Biochemist: The target is a bacterial HicB family antitoxin, from a type II toxin-antitoxin system.

Target sequence: MEYKGFVAQIDYDADVDSFCGCVVNMSSPVTFYGKTTAELRQEFARSVDIWFEVCRERGIEPEKPYSGRLTVRMTPEIHRMIAAAAAVSGKSLNTWAVDALKDSATHV

Starting minibinder, 80 residues: SSIKDLSKEEKKEYKKMSKELEKLFKKVQKEMIKEGDIAEASYKVQLAANYAFALIMSNPKEFVAMKSPEKVLKKYEEYL

Folding the sequences together gives this model.
Amino acid sequence: MEYKGFVAQIDYDADVDSFCGCVVNMSSPVTFYGKTTAELRQEFARSVDIWFEVCRERGIEPEKPYSGRLTVRMTPEIHRMIAAAAAVSGKSLNTWAVDALKDSATHV
Amino acid sequence: SSIKDLSKEEKKEYKKMSKELEKLFKKVQKEMIKEGDIAEASYKVQLAANYAFALIMSNPKEFVAMKSPEKVLKKYEEYL
């Protein structure tokens, strides 16, 4: 679920028999709830809009939203190398690449 | 002040207290949902939490010095 470049992760919450959303890559870690997809989309948009409004009022510069999507161009040789590494690891190419990027980013 | 001005120990405490504050707002949000309108409860808690997190991001040393994230929740109870 996406809104203005932010992505929400949606999980079922049995305690309230409703779905809970958490906006990924936003500095405010607030959550939203809804029982229908329409409610979830409305509350998601409200969550993002409230955060931007609060930031504007308080003079805080909000983070630019990252979509979580990245396109990388590489040589056929590098493509074969990472495909082989992923296969040996029992991971999809995407999972392998994400794990490698996360590891590299946390060690800078 | 900003988070960058914190020591390594203060940054660790900031992260711990921030996670506790997040859990407190989520607990309040769940209780309000159980009592009533999901949209109203979601809105009120989103507003209070967003102001609270904006405050702690702008004043991280003061937040860590409080030693109790519950004090931040109390400050924003009027939004609830």

Where does the binder sit?

Structural biologist: Its first two helices lie against the target's strand around V30 to Y33, nearby loops, and a helical face running from E43 to R58. All structures and binding effects here are computed, with nothing measured experimentally. Each trial modifies the incumbent, the best design so far.

Biochemist: What happens in the first trial, with L55->W and S58->Q?

Structural biologist: In binder helix 2, L55 has no steady partner and S58 grazes target I60. The pair is predicted to improve binding and is kept. Q58 rests on target I60 and hydrogen-bonds to the backbone of target R58, which W55 brushes. That bond may help, but neither substitution is tested alone.

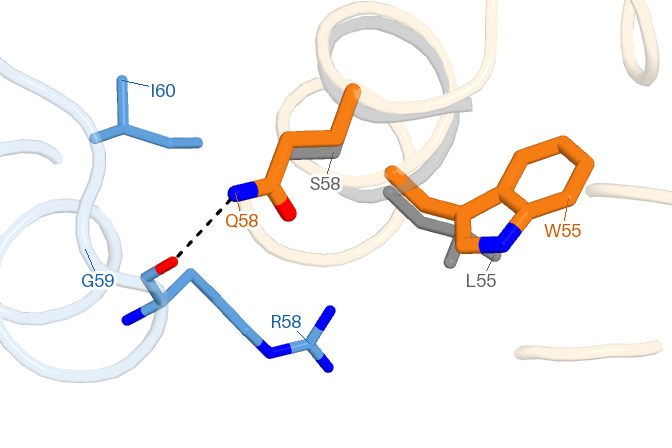
L55->W and S58->Q near target R58 and I60, with old side chains gray, new ones orange and target residues blue. Only one of the repeated predictions is pictured each time, with dashes for its possible hydrogen bonds; only those that persist from model to model count as bonds in the text.

Biochemist: And A49->Q with N50->S?

Structural biologist: In the same helix, A49 skims target V30, while N50 hydrogen-bonds to target S28 and meets I50, W51 and V54. The modelled interaction gets stronger, so both carry forward. Q49 bonds to target P29's backbone, and S50 sits against target W51 and V54. Several hydrogen bonds disappear, so overall fit may matter more than their number.

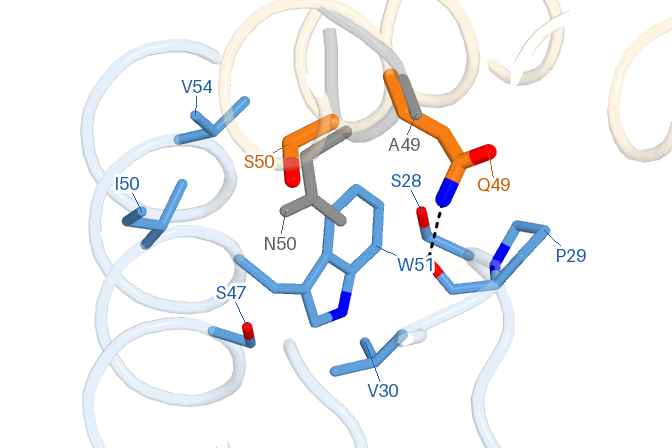
A49->Q and N50->S near target S28, P29, W51 and V54.

Biochemist: What about A54->V?

Structural biologist: A54, also in helix 2, lightly touches target W51, V54, R58 and I60. Predicted binding is about the same, so alanine stays. Valine fits closer to target W51, R58 and I60, but binder M57 loses W51, perhaps cancelling the benefit.

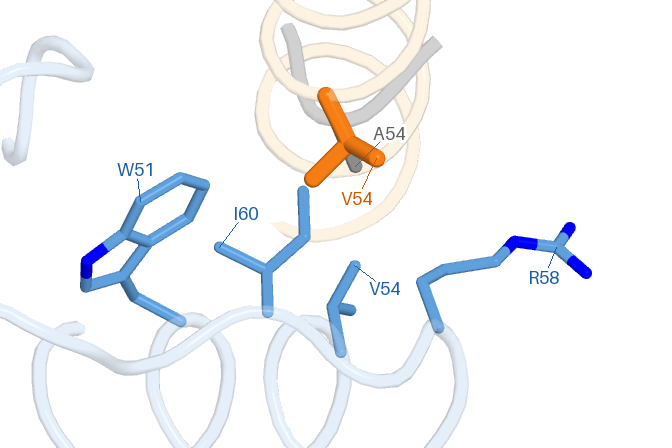
A54->V near target W51, R58 and I60.

Biochemist: What does S42->N do?

Structural biologist: S42, early in helix 2, only just reaches target F32, Y33 and E43. This is a predicted gain, and N42 joins the incumbent. It lies against target F32 and hydrogen-bonds to E43 and the Y33 backbone, while binder Q29 regains its bond to target T31's backbone. The longer amide probably bridges the target's strand and helix.

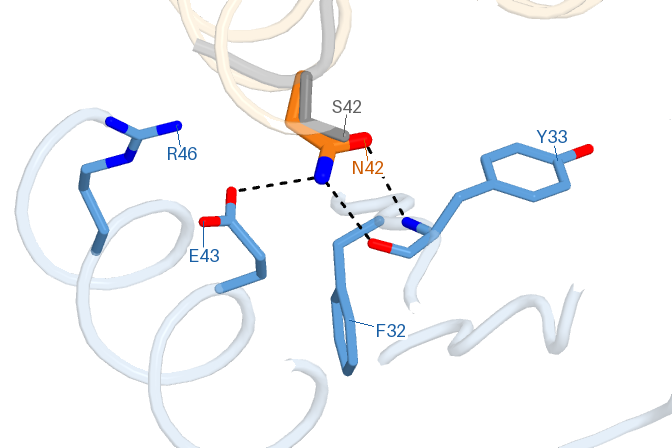
S42->N near target F32, Y33 and E43.

Biochemist: How about Q29->R with Y43->R?

Structural biologist: Q29, in helix 1, bonds to target T31's backbone and touches Y33; Y43, in helix 2, leans on target R46 and I50. The modelled interaction holds level, and neither is kept. R29 adds a bond to target T31, while R43 scarcely reaches tyrosine's partners, so the effects may offset.

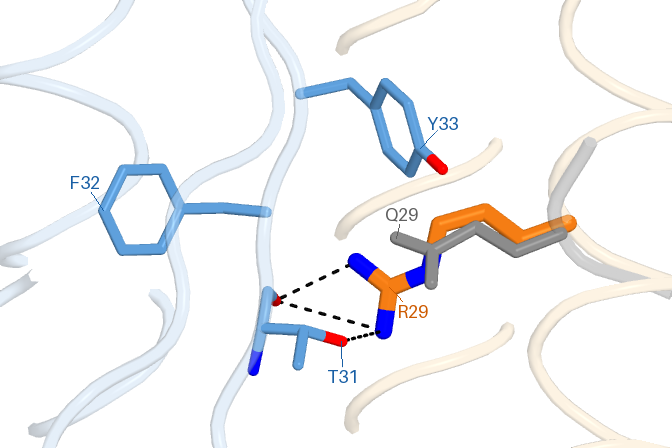
Q29->R near target T31 and Y33.

Biochemist: And A54->R?

Structural biologist: In this incumbent, A54 touches target R58. No clear change is predicted, so alanine remains. Arginine forms a salt bridge with target E57, but approaches the like-charged R58, and binder Y51 and Q58 lose hydrogen bonds. Those costs plausibly balance the bridge.

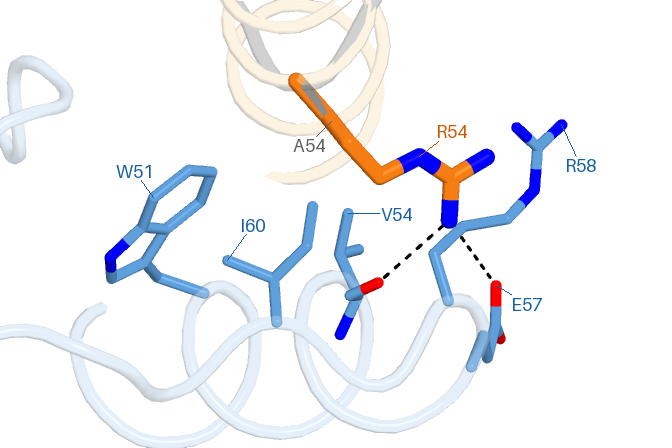
A54->R near target E57 and R58.

Biochemist: What comes of L47->I?

Structural biologist: L47, midway along helix 2, grazes target I50 and V54. Expected binding is similar, and leucine stays. Isoleucine settles against target I50, but binder Q49 loses its backbone partner, possibly an even trade.

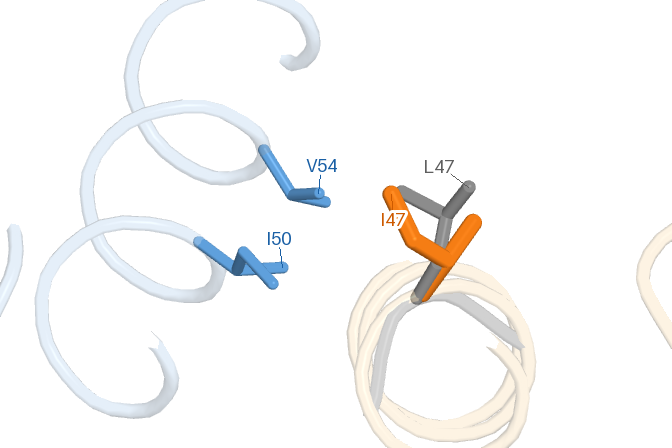
L47->I near target I50 and V54.

Biochemist: And F25->Y with K75->M?

Structural biologist: These sit in binder helices 1 and 4, without steady target contacts. The prediction hardly moves, and neither is retained. The replacements also lack steady contacts, which probably explains it.

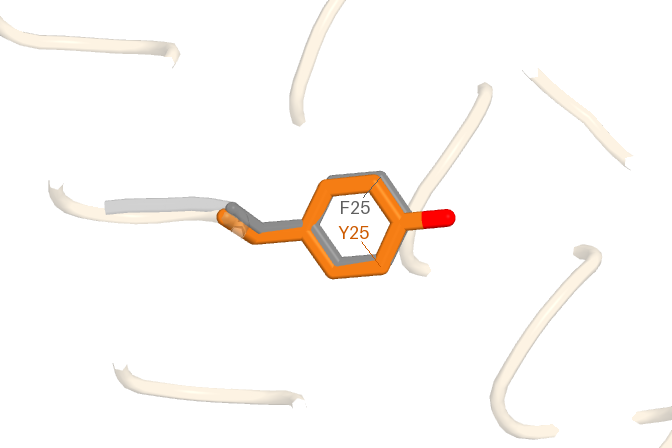
F25->Y, with no target residue close enough to draw.

Biochemist: What about Y51->Q with A54->I?

Structural biologist: Binder Y51 touches target V54 and R58 and hydrogen-bonds to E57; A54 meets target R58. Modelled binding is comparable, so the incumbent stands. Q51 bonds to target R58, and isoleucine spreads across target W51, V54, C55, R58 and I60. Binder M57 and Q58 lose packing, suggesting that extra bulk merely redistributes contacts.

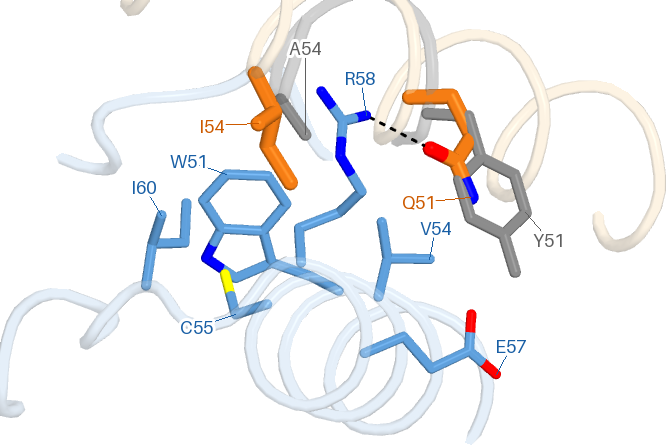
Y51->Q and A54->I near target W51, V54 and R58.

Biochemist: How does Q49->I fare?

Structural biologist: Q49 lies against target P29 and bonds to its backbone. The substitution is neutral in the prediction and is dropped. Isoleucine still touches P29, and binder Q46 takes up a bond to that backbone, perhaps compensating.

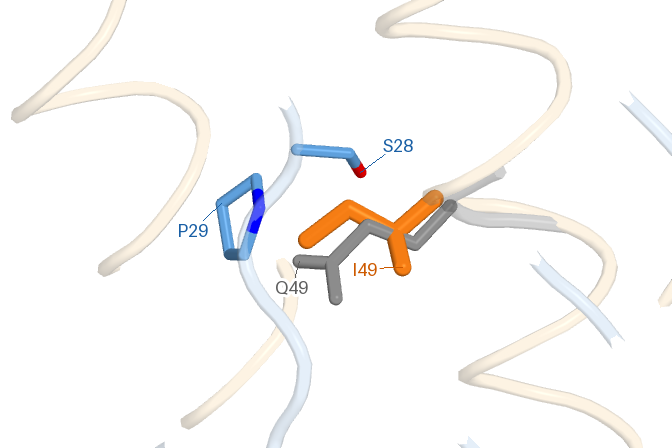
Q49->I near target S28 and P29.

Biochemist: And A39->H with Y43->W?

Structural biologist: In helix 2, A39's backbone bonds to target R46, and Y43 contacts target R46 and I50. Neither gain nor loss is predicted, leaving the incumbent in place. H39 bonds to target E43, while tryptophan only brushes target I50. The new bond may make up for the lost R46 contacts.

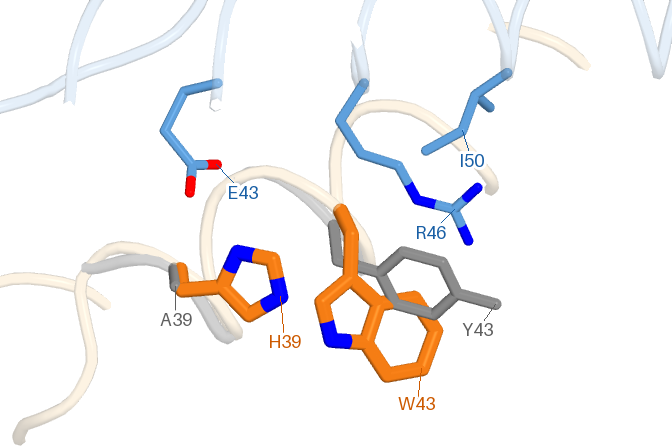
A39->H and Y43->W near target E43, R46 and I50.

Biochemist: What follows from Q46->M with Q49->Y?

Structural biologist: Binder Q46 nestles among target V30, S47 and I50, and Q49 bonds to target P29. Computed binding stays level, so neither is adopted. Methionine additionally reaches target P29 and W51, and tyrosine rests on P29. Broader nonpolar contact may balance lost bonds to the target's P29 and T31 backbone.

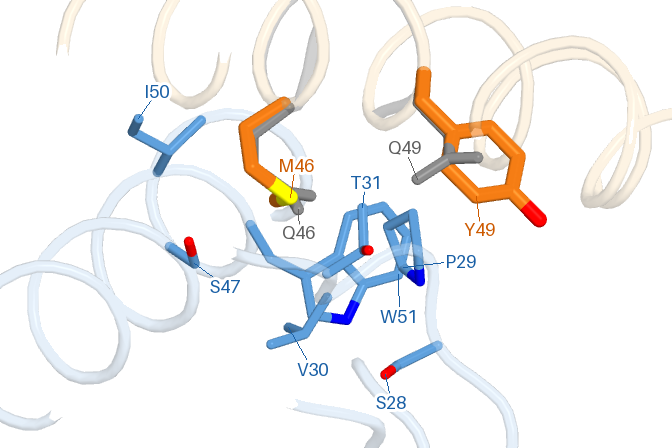
Q46->M and Q49->Y near target P29, V30 and W51.

Biochemist: What about N42->I with L47->S?

Structural biologist: N42 bonds to target Y33 and E43, while L47 skims target I50 and V54. The pair is predicted to impair binding and is discarded. I42 keeps asparagine's neighbours without its hydrogen bonds, and serine grazes target I50. The missing bonds are a likely cause, though losing leucine could contribute.

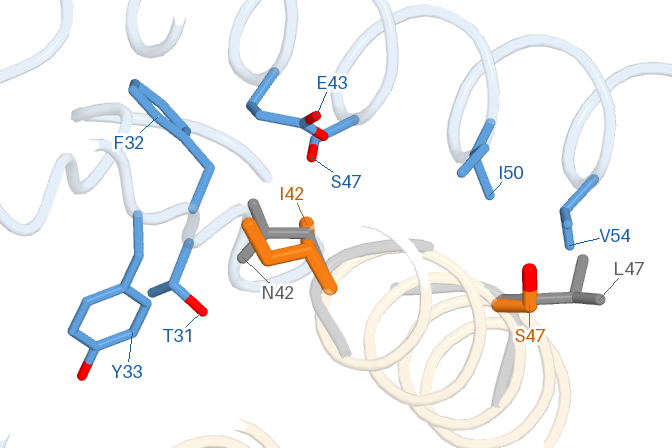
N42->I and L47->S near target Y33, E43 and I50.

Biochemist: And Q29->F with N42->T?

Structural biologist: Both original amides bond to the target strand's backbone, Q29 at T31 and N42 at Y33. The modelled interaction gets weaker, so both amides stay. Phenylalanine contacts target F32 and Y33, and threonine retains a bond to target E43. Neither bonds to the strand, which may explain the loss, but their shares cannot be separated.

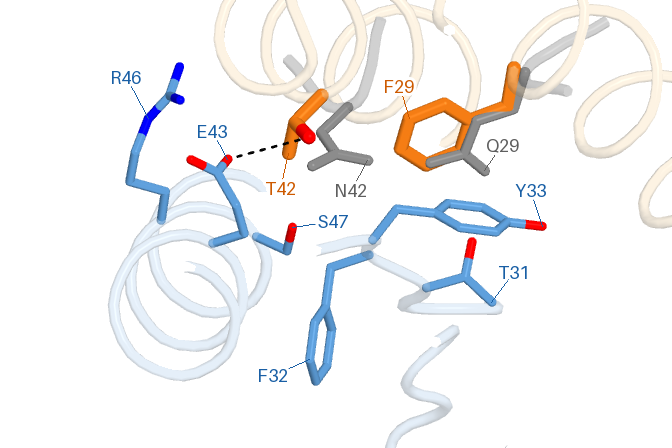
Q29->F and N42->T near target T31, Y33 and E43.

Biochemist: How about A39->S with Q49->M?

Structural biologist: A39's backbone bonds to target R46, and Q49 to target P29's backbone. Predicted binding is essentially unchanged, and the incumbent holds. Serine adds bonds to target E43 and R46, methionine touches target P29, and binder Q46 gains backbone partners. The contacts do not explain why these additions bring no gain.

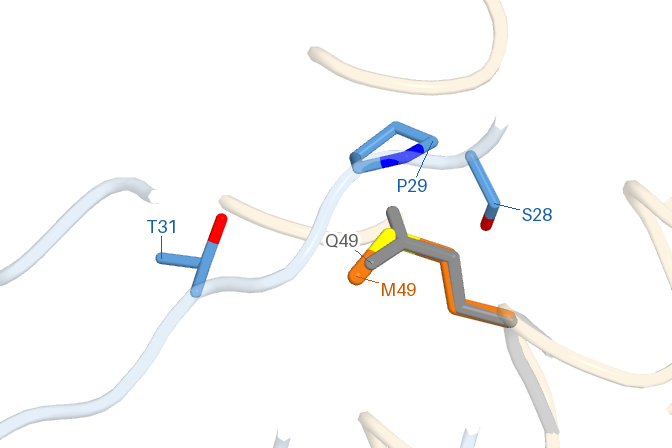
Q49->M near target S28, P29 and T31.

Biochemist: And Q29->R with A54->S?

Structural biologist: Q29 engages target T31 and Y33, and A54 touches target R58. The modelled interaction is much as before, so neither carries forward. Arginine adds a bond to target T31, and serine one to target R58. Such bonds may only repay the cost of displacing water.

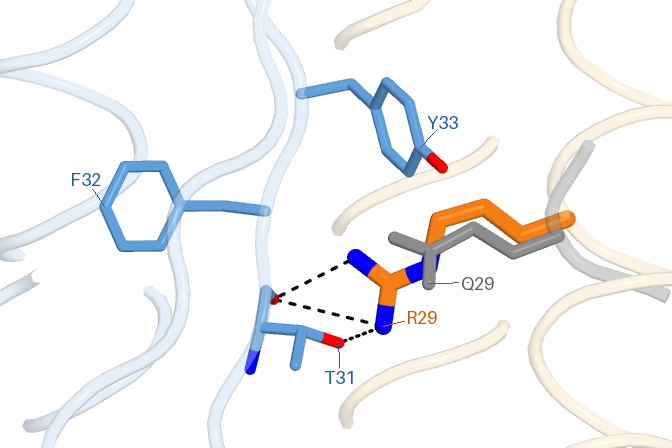
Q29->R beside target T31, F32 and Y33.

Biochemist: What happens with N42->L and Q46->W?

Structural biologist: N42 links target Y33 and E43, while Q46 meets target V30, S47 and I50. The predicted loss is large, and the pair is rejected. Leucine makes only glancing contacts. Tryptophan touches both target strand and helix and bonds to T31's backbone, but binder Q29, K30 and I38 all lose target Y33. Its bulk may disturb the fit, compounding the loss of asparagine's bonds.

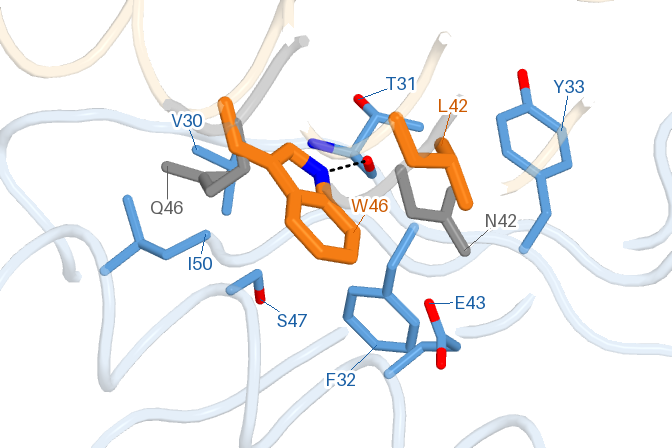
N42->L and Q46->W near target T31, Y33 and E43.

Biochemist: And Q58->E?

Structural biologist: Q58 bonds to target R58's backbone and touches I60. Expected binding is about equal, so glutamine stays. Glutamate keeps the I60 contact and swaps the backbone bond for a salt bridge with target R58, apparently an even exchange.

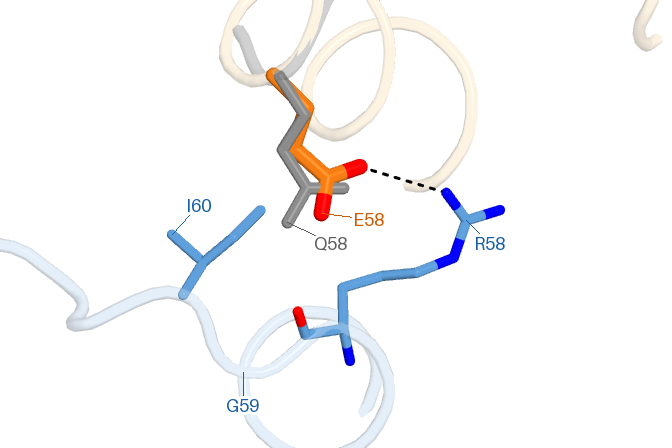
Q58->E near target R58 and I60.

Biochemist: Which design is best overall?

Structural biologist: The incumbent, carrying S42->N, A49->Q, N50->S, L55->W and S58->Q. It shows a large predicted gain over the start, with a confidently modelled interface.

Its sequence: SSIKDLSKEEKKEYKKMSKELEKLFKKVQKEMIKEGDIAEANYKVQLAQSYAFAWIMQNPKEFVAMKSPEKVLKKYEEYL

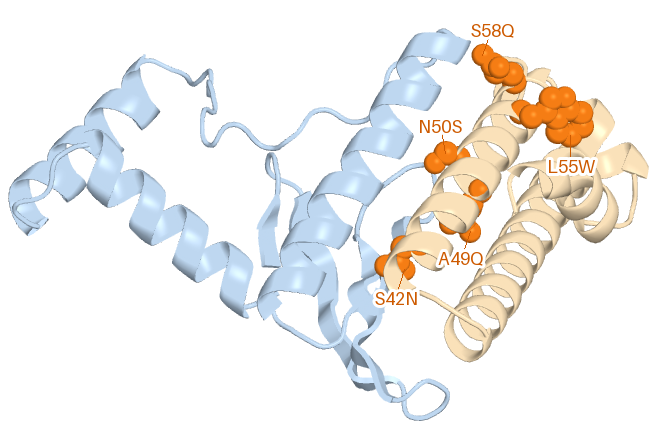
The whole complex, with the target pale blue, the binder pale orange and side chains that differ from the start as orange spheres.

Biochemist: What does this target want from a binder?

Structural biologist: The predictions favor amides that reach the target's backbone. The clearest is binder N42, bridging target Y33 and E43. Binder Q29, Q49 and Q58 also bond to backbone, but are less particular: designs with arginine at 29, nonpolar residues at 49 or glutamate at 58 fare similarly.

Around these, binder K30 pairs with the target's acidic D13 and D15, and nonpolar I33 and I38 cover target Y33, though no trial varies them. Binder Y43, Q46, S50, Y51 and M57 line the target helix around I50, W51 and V54. Alanine suffices at binder position 54, where added bulk or charge brings no predicted gain.

The predictions disfavor replacing N42 with a side chain that gives up the Y33 backbone bond, especially alongside a bulky tryptophan at binder position 46, although those warnings all come from paired substitutions.